# Substitutions in a minibinder against macrophage migration inhibitory factor

The target was macrophage migration inhibitory factor from Patiria miniata.

Target sequence: MPLCDIQTNIDNGDISKEFVLQLGHIISHHTSGKASTVRVRAGVRMFMGAGPTSAPLMLIQLHGGFTDGDTNKQICEAIIQCSTKELGIREDRISLVFHYLPPTHVGWSGGRLVADVLPETRLRQLMGGADS

Starting minibinder sequence: SLSPAQIARVQSYMAEAQRNFEAELAEYKADFEEALREIRNDPSLSGKERERAIEAAKAQYRDTREYITAEYEALMEQYQDYLRDN

The two are predicted to dock like this:
Amino acid sequence: MPLCDIQTNIDNGDISKEFVLQLGHIISHHTSGKASTVRVRAGVRMFMGAGPTSAPLMLIQLHGGFTDGDTNKQICEAIIQCSTKELGIREDRISLVFHYLPPTHVGWSGGRLVADVLPETRLRQLMGGADS
Amino acid sequence: SLSPAQIARVQSYMAEAQRNFEAELAEYKADFEEALREIRNDPSLSGKERERAIEAAKAQYRDTREYITAEYEALMEQYQDYLRDN
């Protein structure tokens, strides 16, 4: 289950349900249909770099099994395009970061880990077969 | 209220989710069937060891199906909530 955390100085009233829905779909489309949680902290007092500019900016942090660079590029392109189109943010003011979480680092129902409910072959694929 | 274009977009997302779910179910079923074949053909297992391995594989498959079904239902609920709220 991928997580998408967004922080922005754009006001909450300017972040539409349609924008959130579209981001969720982009992530789902590129992760074989996994449900994603998209969370937005809007109206945050934040500045890009060391400068005091208050122009719109957005930090997007993705957490999950993002192991493939080509897939990550496709997600990045789609999210940036959606953000510029829907919110009017300049591309150079969007920061997008991928955080890898192995299945052993994701909790699930009944006090289980995602690693507990996946077959061994899938665990090896997601963890790169790092066993020695 | 939602425009016809917005409705069509969400319906397309739902259709895609369903296709991906069906494909994932089929893939995990194939993985499970392969696991069973490997257990049944493993000459190093005693009858008791083989029986326990089969039951463990069945339990794992049941848990995997539960997981992917819950993910699919959560995704579909998100799309349905969007349609319902408008």

All structures and outcomes were computed rather than measured, with effects on binding estimated by scoring modelled interfaces.

1. The first mutant carried D63N and D85N in the binder's second helix. D63 had formed a salt bridge with target R112 and rested against V117, while D85 had grazed target K17. Predicted affinity was essentially unchanged, and the starting design remained the running best. N63 kept the V117 contact without the salt bridge, suggesting that this charge pair was dispensable.

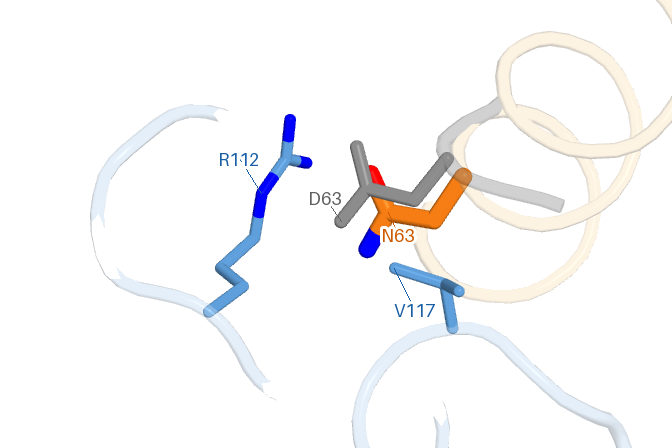
D63N beside target R112 and V117, with the old side chain gray, the new one orange and target residues blue. In every panel, a dashed line is a polar contact in that particular model; a bond that most other predictions lack is treated as absent in the text.

2. N20Q changed a first-helix residue lying against target S32 and G33, and Y82Q replaced a second-helix tyrosine that contacted target K17, E18 and L21. The score showed no real difference, so neither was kept. Q20 hydrogen-bonded to the target backbone at H29 and G33, whereas Q82 scarcely reached L21. Opposing effects may have cancelled.

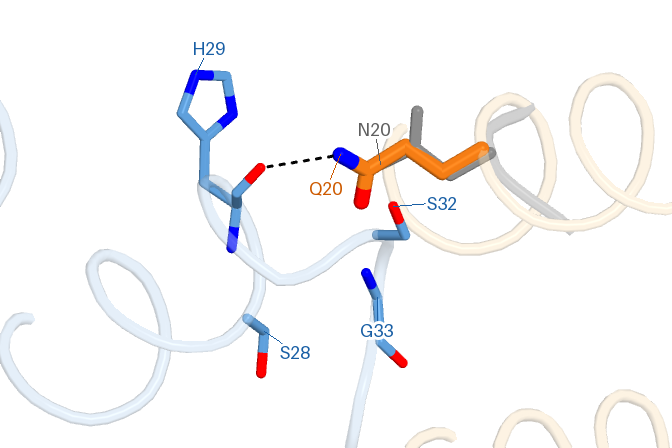
N20Q with target S28, H29, S32 and G33.

3. D63N was next paired with Y67K, in the second helix, where the tyrosine had nestled among target W108, V114, V117 and L118. Predicted affinity decreased. Lysine reached the same residues, but probably suited this hydrophobic patch less well than an aromatic ring. Because D63N had been tolerated in mutant 1, Y67K was the likelier cause.

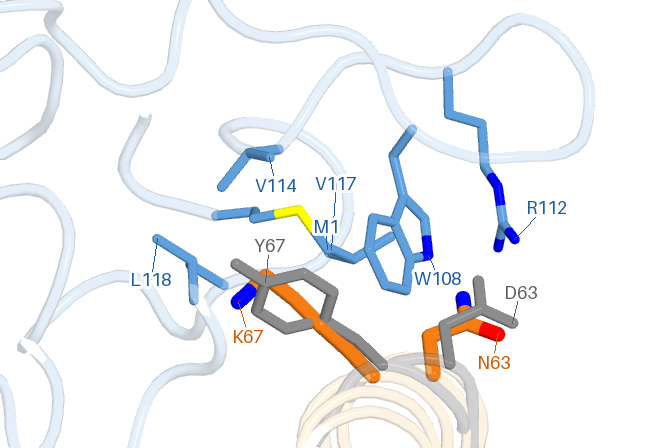
Y67K and D63N among target W108, R112, V114, V117 and L118.

4. E16I and Y28M altered the first helix, where E16 had hydrogen-bonded to target H29 and Y28 had leaned on target P119 and R122. The mutant was inferior by the score. I16 only brushed target H25, M28 retained just P119, and target R122 switched its salt bridge from binder E27 to E24. Losing the H29 bond may have mattered, although neither substitution was isolated.

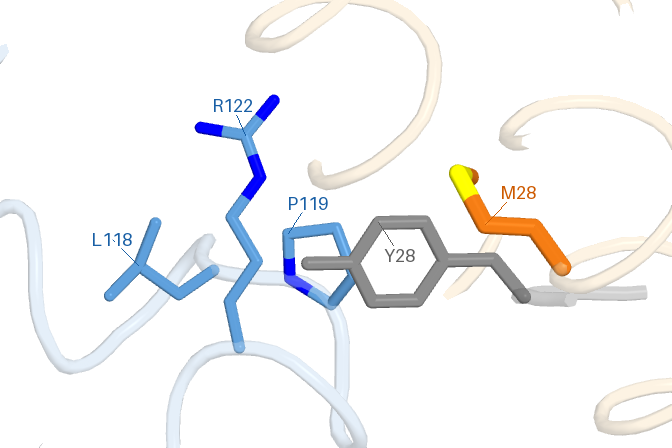
Y28M near target L118, P119 and R122.

5. Y13G removed a first-helix ring that covered target L21 and H25, while E66D shortened a second-helix side chain that touched target W108 and paired with R112. A predicted loss followed. Both new residues made only marginal contact, so lost packing and the missing salt bridge were plausible causes. Glycine may also have loosened the helix.

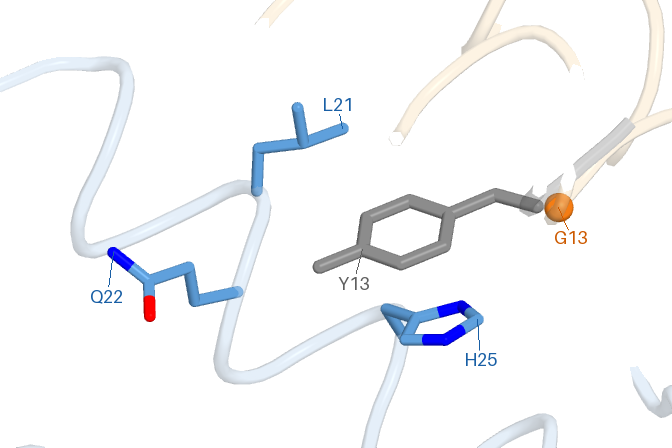
Y13G opposite target L21, Q22 and H25.

6. E16D shortened the binder's hydrogen-bonding partner for target H29, and E27K reversed a first-helix charge that had paired with target R122. Predicted affinity increased, and this mutant became the running best. D16 preserved the hydrogen bond and lay against both target H25 and H29, perhaps a snugger fit. K27 placed a positive charge near R122, so its contacts offered no explanation, and the two effects could not be separated.

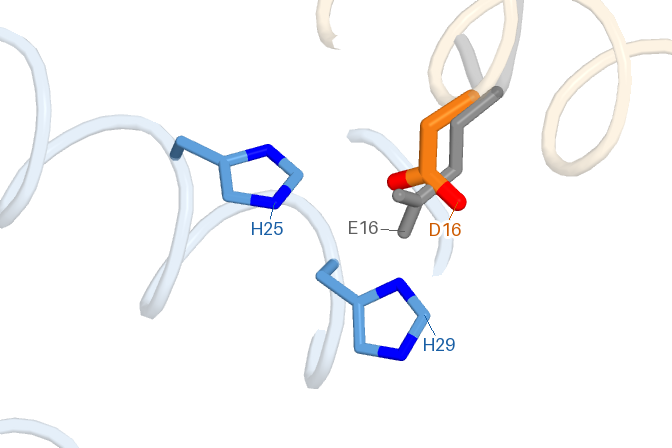
E16D with target H25 and H29.

7. With D16 and K27 carried forward, Y13H and Y79R replaced tyrosines that met target L21 from the first and second helices, respectively. The predicted loss was large. H13 hydrogen-bonded to target H25 but left L21, while R79 still touched it. The leucine had probably been better served by aromatic neighbours than by a smaller ring and a charged chain.

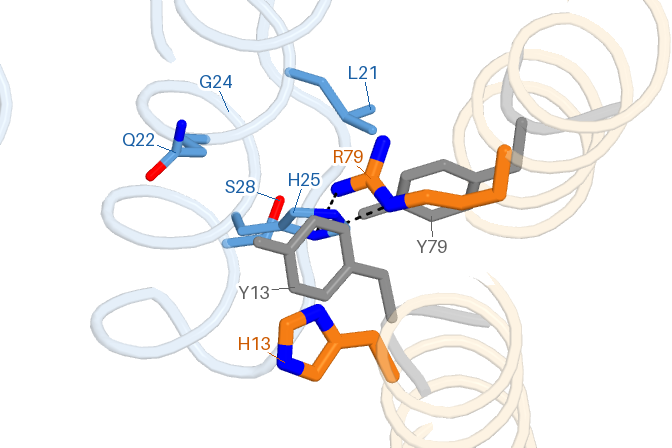
Y13H and Y79R around target L21, Q22, H25 and S28.

8. Y13S changed the ring over target L21 and H25, and Q60H replaced a second-helix glutamine that bonded to the backbone of target V117 and touched P119. Predicted affinity decreased sharply. The complex could not be modelled reliably, leaving the new contacts unknown. The result fitted a need for Y13, although Q60H could have contributed.

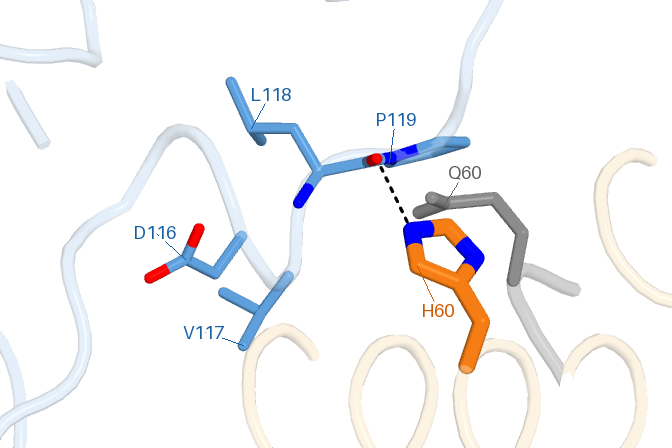
Q60H near target D116, V117, L118 and P119.

9. A74V and Y82D both lay in the second helix. A74 had skimmed target A35, and Y82 had hydrogen-bonded to target E18 while resting on L21. This mutant was far inferior by the score. V74 made fuller contact with A35, but D82 lost the hydrogen bond and most of the L21 contact. Since glutamine had been tolerated here in mutant 2, a negative charge near E18 may have been the added difficulty.

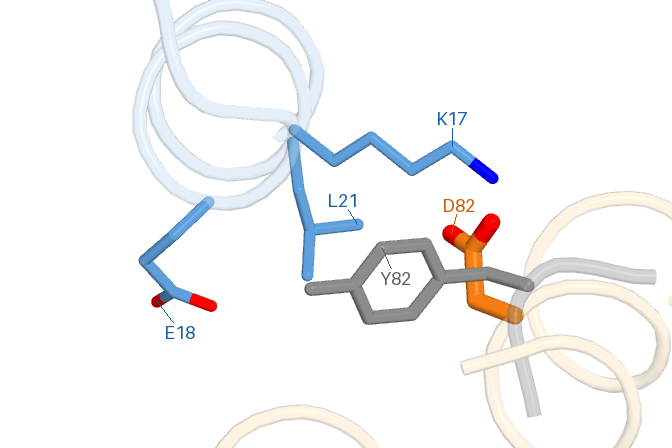
Y82D beside target K17, E18 and L21.

10. E34R changed a first-helix residue with no persistent target contact, and D63L replaced the aspartate next to target V117. Predicted affinity stayed about level, and the running best stood. R34 remained off the interface, and L63 touched V117 as aspartate and asparagine had. Binder position 63 therefore seemed tolerant of quite different chemistry.

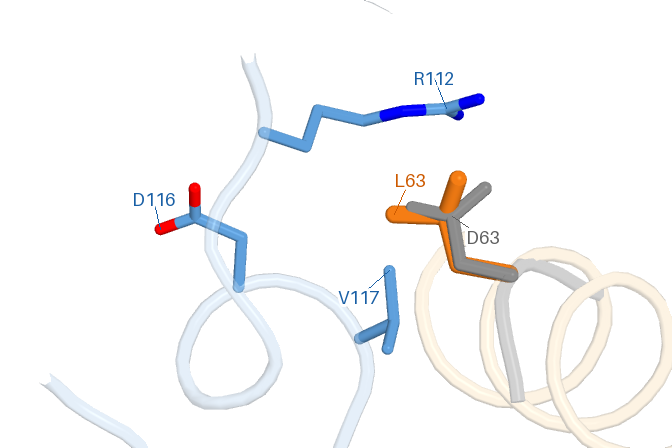
D63L with target R112, D116 and V117.

11. K27Q removed the binder's positive charge near target R122, and Y82D again replaced the tyrosine at target E18 and L21. The result was a predicted loss. Q27 found no lasting partner, and D82 hardly reached L21. Any relief of repulsion was apparently insufficient, and the recurrence of a loss with Y82D strengthened the case against aspartate there.

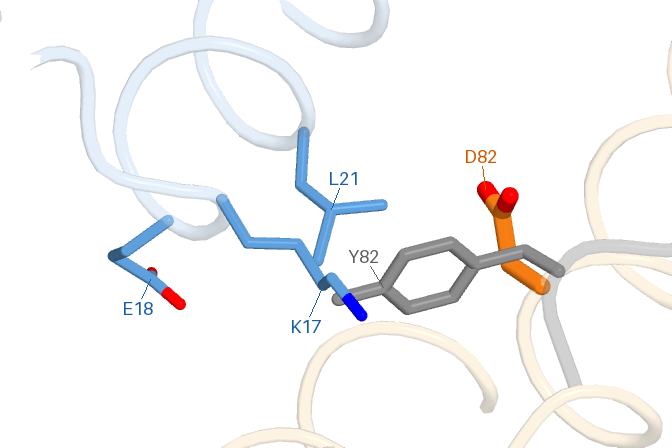
Y82D facing target K17, E18 and L21.

12. R9Q and Y13N lay a turn apart in the first helix. R9 had formed a salt bridge with target E18 and touched Q22, while Y13 had covered target L21 and H25. By the score, the mutant was greatly inferior. No dependable binding arrangement emerged, possibly because a charge pair and the neighbouring aromatic contact were removed together.

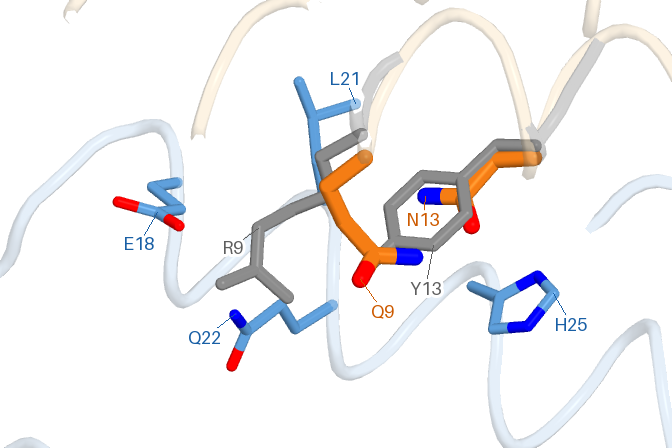
Y13N and R9Q with target E18, L21, Q22 and H25.

13. Q6E altered a first-helix glutamine that lightly touched target E18, and D16E restored the longer side chain beside target H25 and H29. Predicted affinity decreased. E6 brought a negative charge close to E18, while E16 hydrogen-bonded to both histidines but packed only against H29. Repulsion, a poorer fit at position 16, or both could have been responsible.

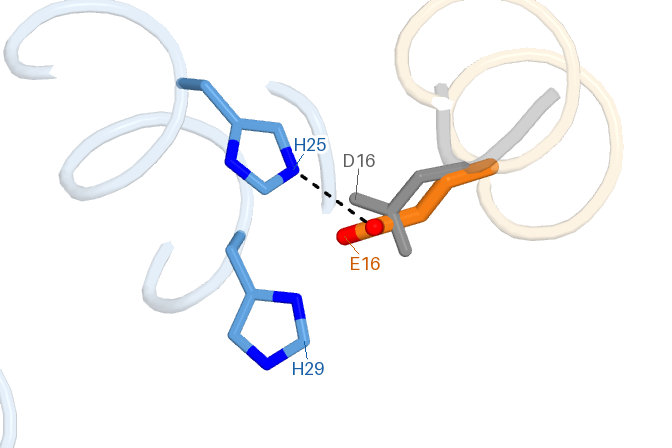
D16E beside target H25 and H29.

14. E24N replaced a first-helix glutamate that hydrogen-bonded to target S32, and E71P changed a second-helix residue at the fringe of target M1, G33, K34, A35 and W108. A large predicted loss resulted. N24 bonded to the S32 backbone and P71 pressed against M1 and W108, but binder Y13 lost target L21. Proline lacks the backbone NH used in helical hydrogen bonding and may have distorted the helix.

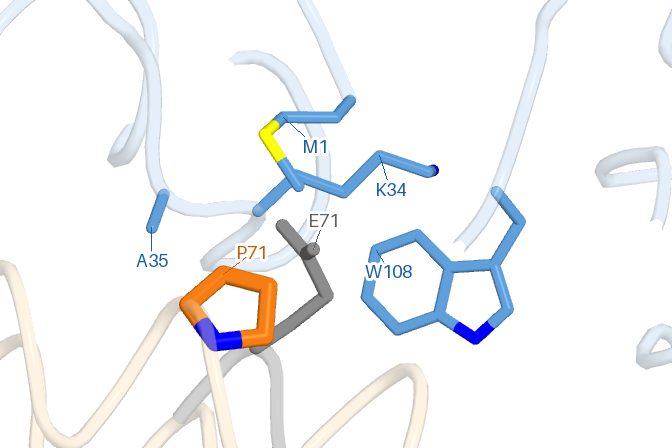
E71P among target M1, K34, A35 and W108.

15. N20I and Y28N changed the first helix, where N20 had lain against target S32 and G33, and Y28 had touched target P119 and hydrogen-bonded to R122. The mutant was superior by the score and became the running best. I20 settled against target H29 and S32, whereas N28 had no regular contact. Nonpolar packing on the histidine may have helped, but the predicted gain could not be assigned to either substitution alone.

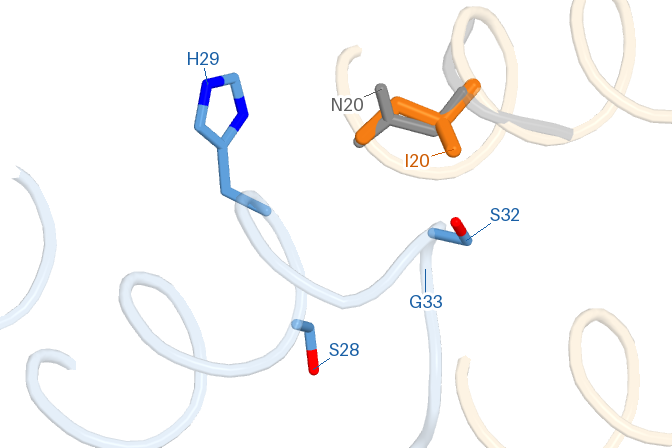
N20I with target S28, H29, S32 and G33.

16. On that background, A8K and A59K replaced an alanine in each helix, neither in sustained contact with the target. Predicted affinity hardly moved, and the substitutions were not retained. Both lysines also stayed clear of the target, which probably explained the lack of effect.

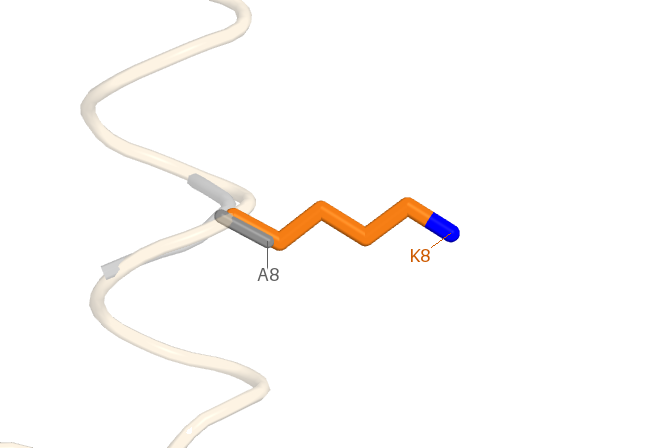
A8K, with no target residue near enough to be drawn.

The overall best design was mutant 15, which carried E16D, N20I, E27K and Y28N. It was far superior to the starting design by the score, and its interface was modelled with confidence.

Final minibinder sequence: SLSPAQIARVQSYMADAQRIFEAELAKNKADFEEALREIRNDPSLSGKERERAIEAAKAQYRDTREYITAEYEALMEQYQDYLRDN

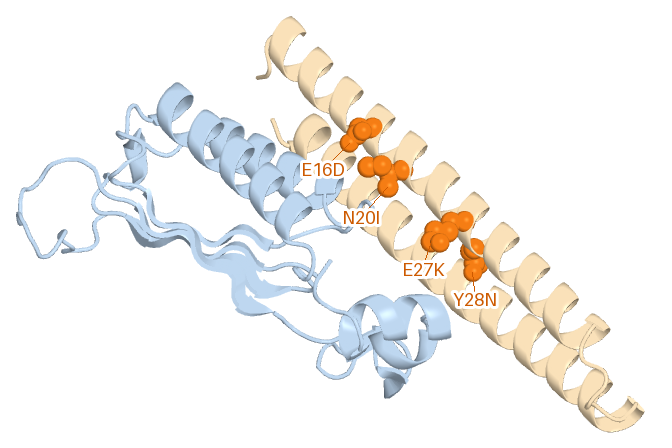
The whole final complex, with the target pale blue, the binder pale orange and side chains that differ from the start as orange spheres.

The predictions favored aromatic side chains over two regions of the target. Binder Y13, Y79 and Y82 gathered around target L21, and binder Y67 covered target W108, V114, V117 and L118. Every mutant lacking Y13 showed a predicted loss, although each carried a second substitution. Between these regions, the favored design placed a short hydrogen-bonding acid, D16, and a nonpolar I20 against target H29, with binder L75 on target S28, G33 and A35. D16 arrived together with K27, and I20 with N28, so their individual contributions remained uncertain.

Polar contacts completed the modelled interface. Binder R9, E24 and E66 paired with target E18, R122 and R112, respectively, while binder Q60 and T64 hydrogen-bonded to the backbone of target V117. Binder position 63 and the positions tested away from the interface tolerated change. The predictions disfavored designs with added acids near target E18, small or polar replacements for binder Y13, lysine in place of binder Y67, or proline at position 71 of the second helix.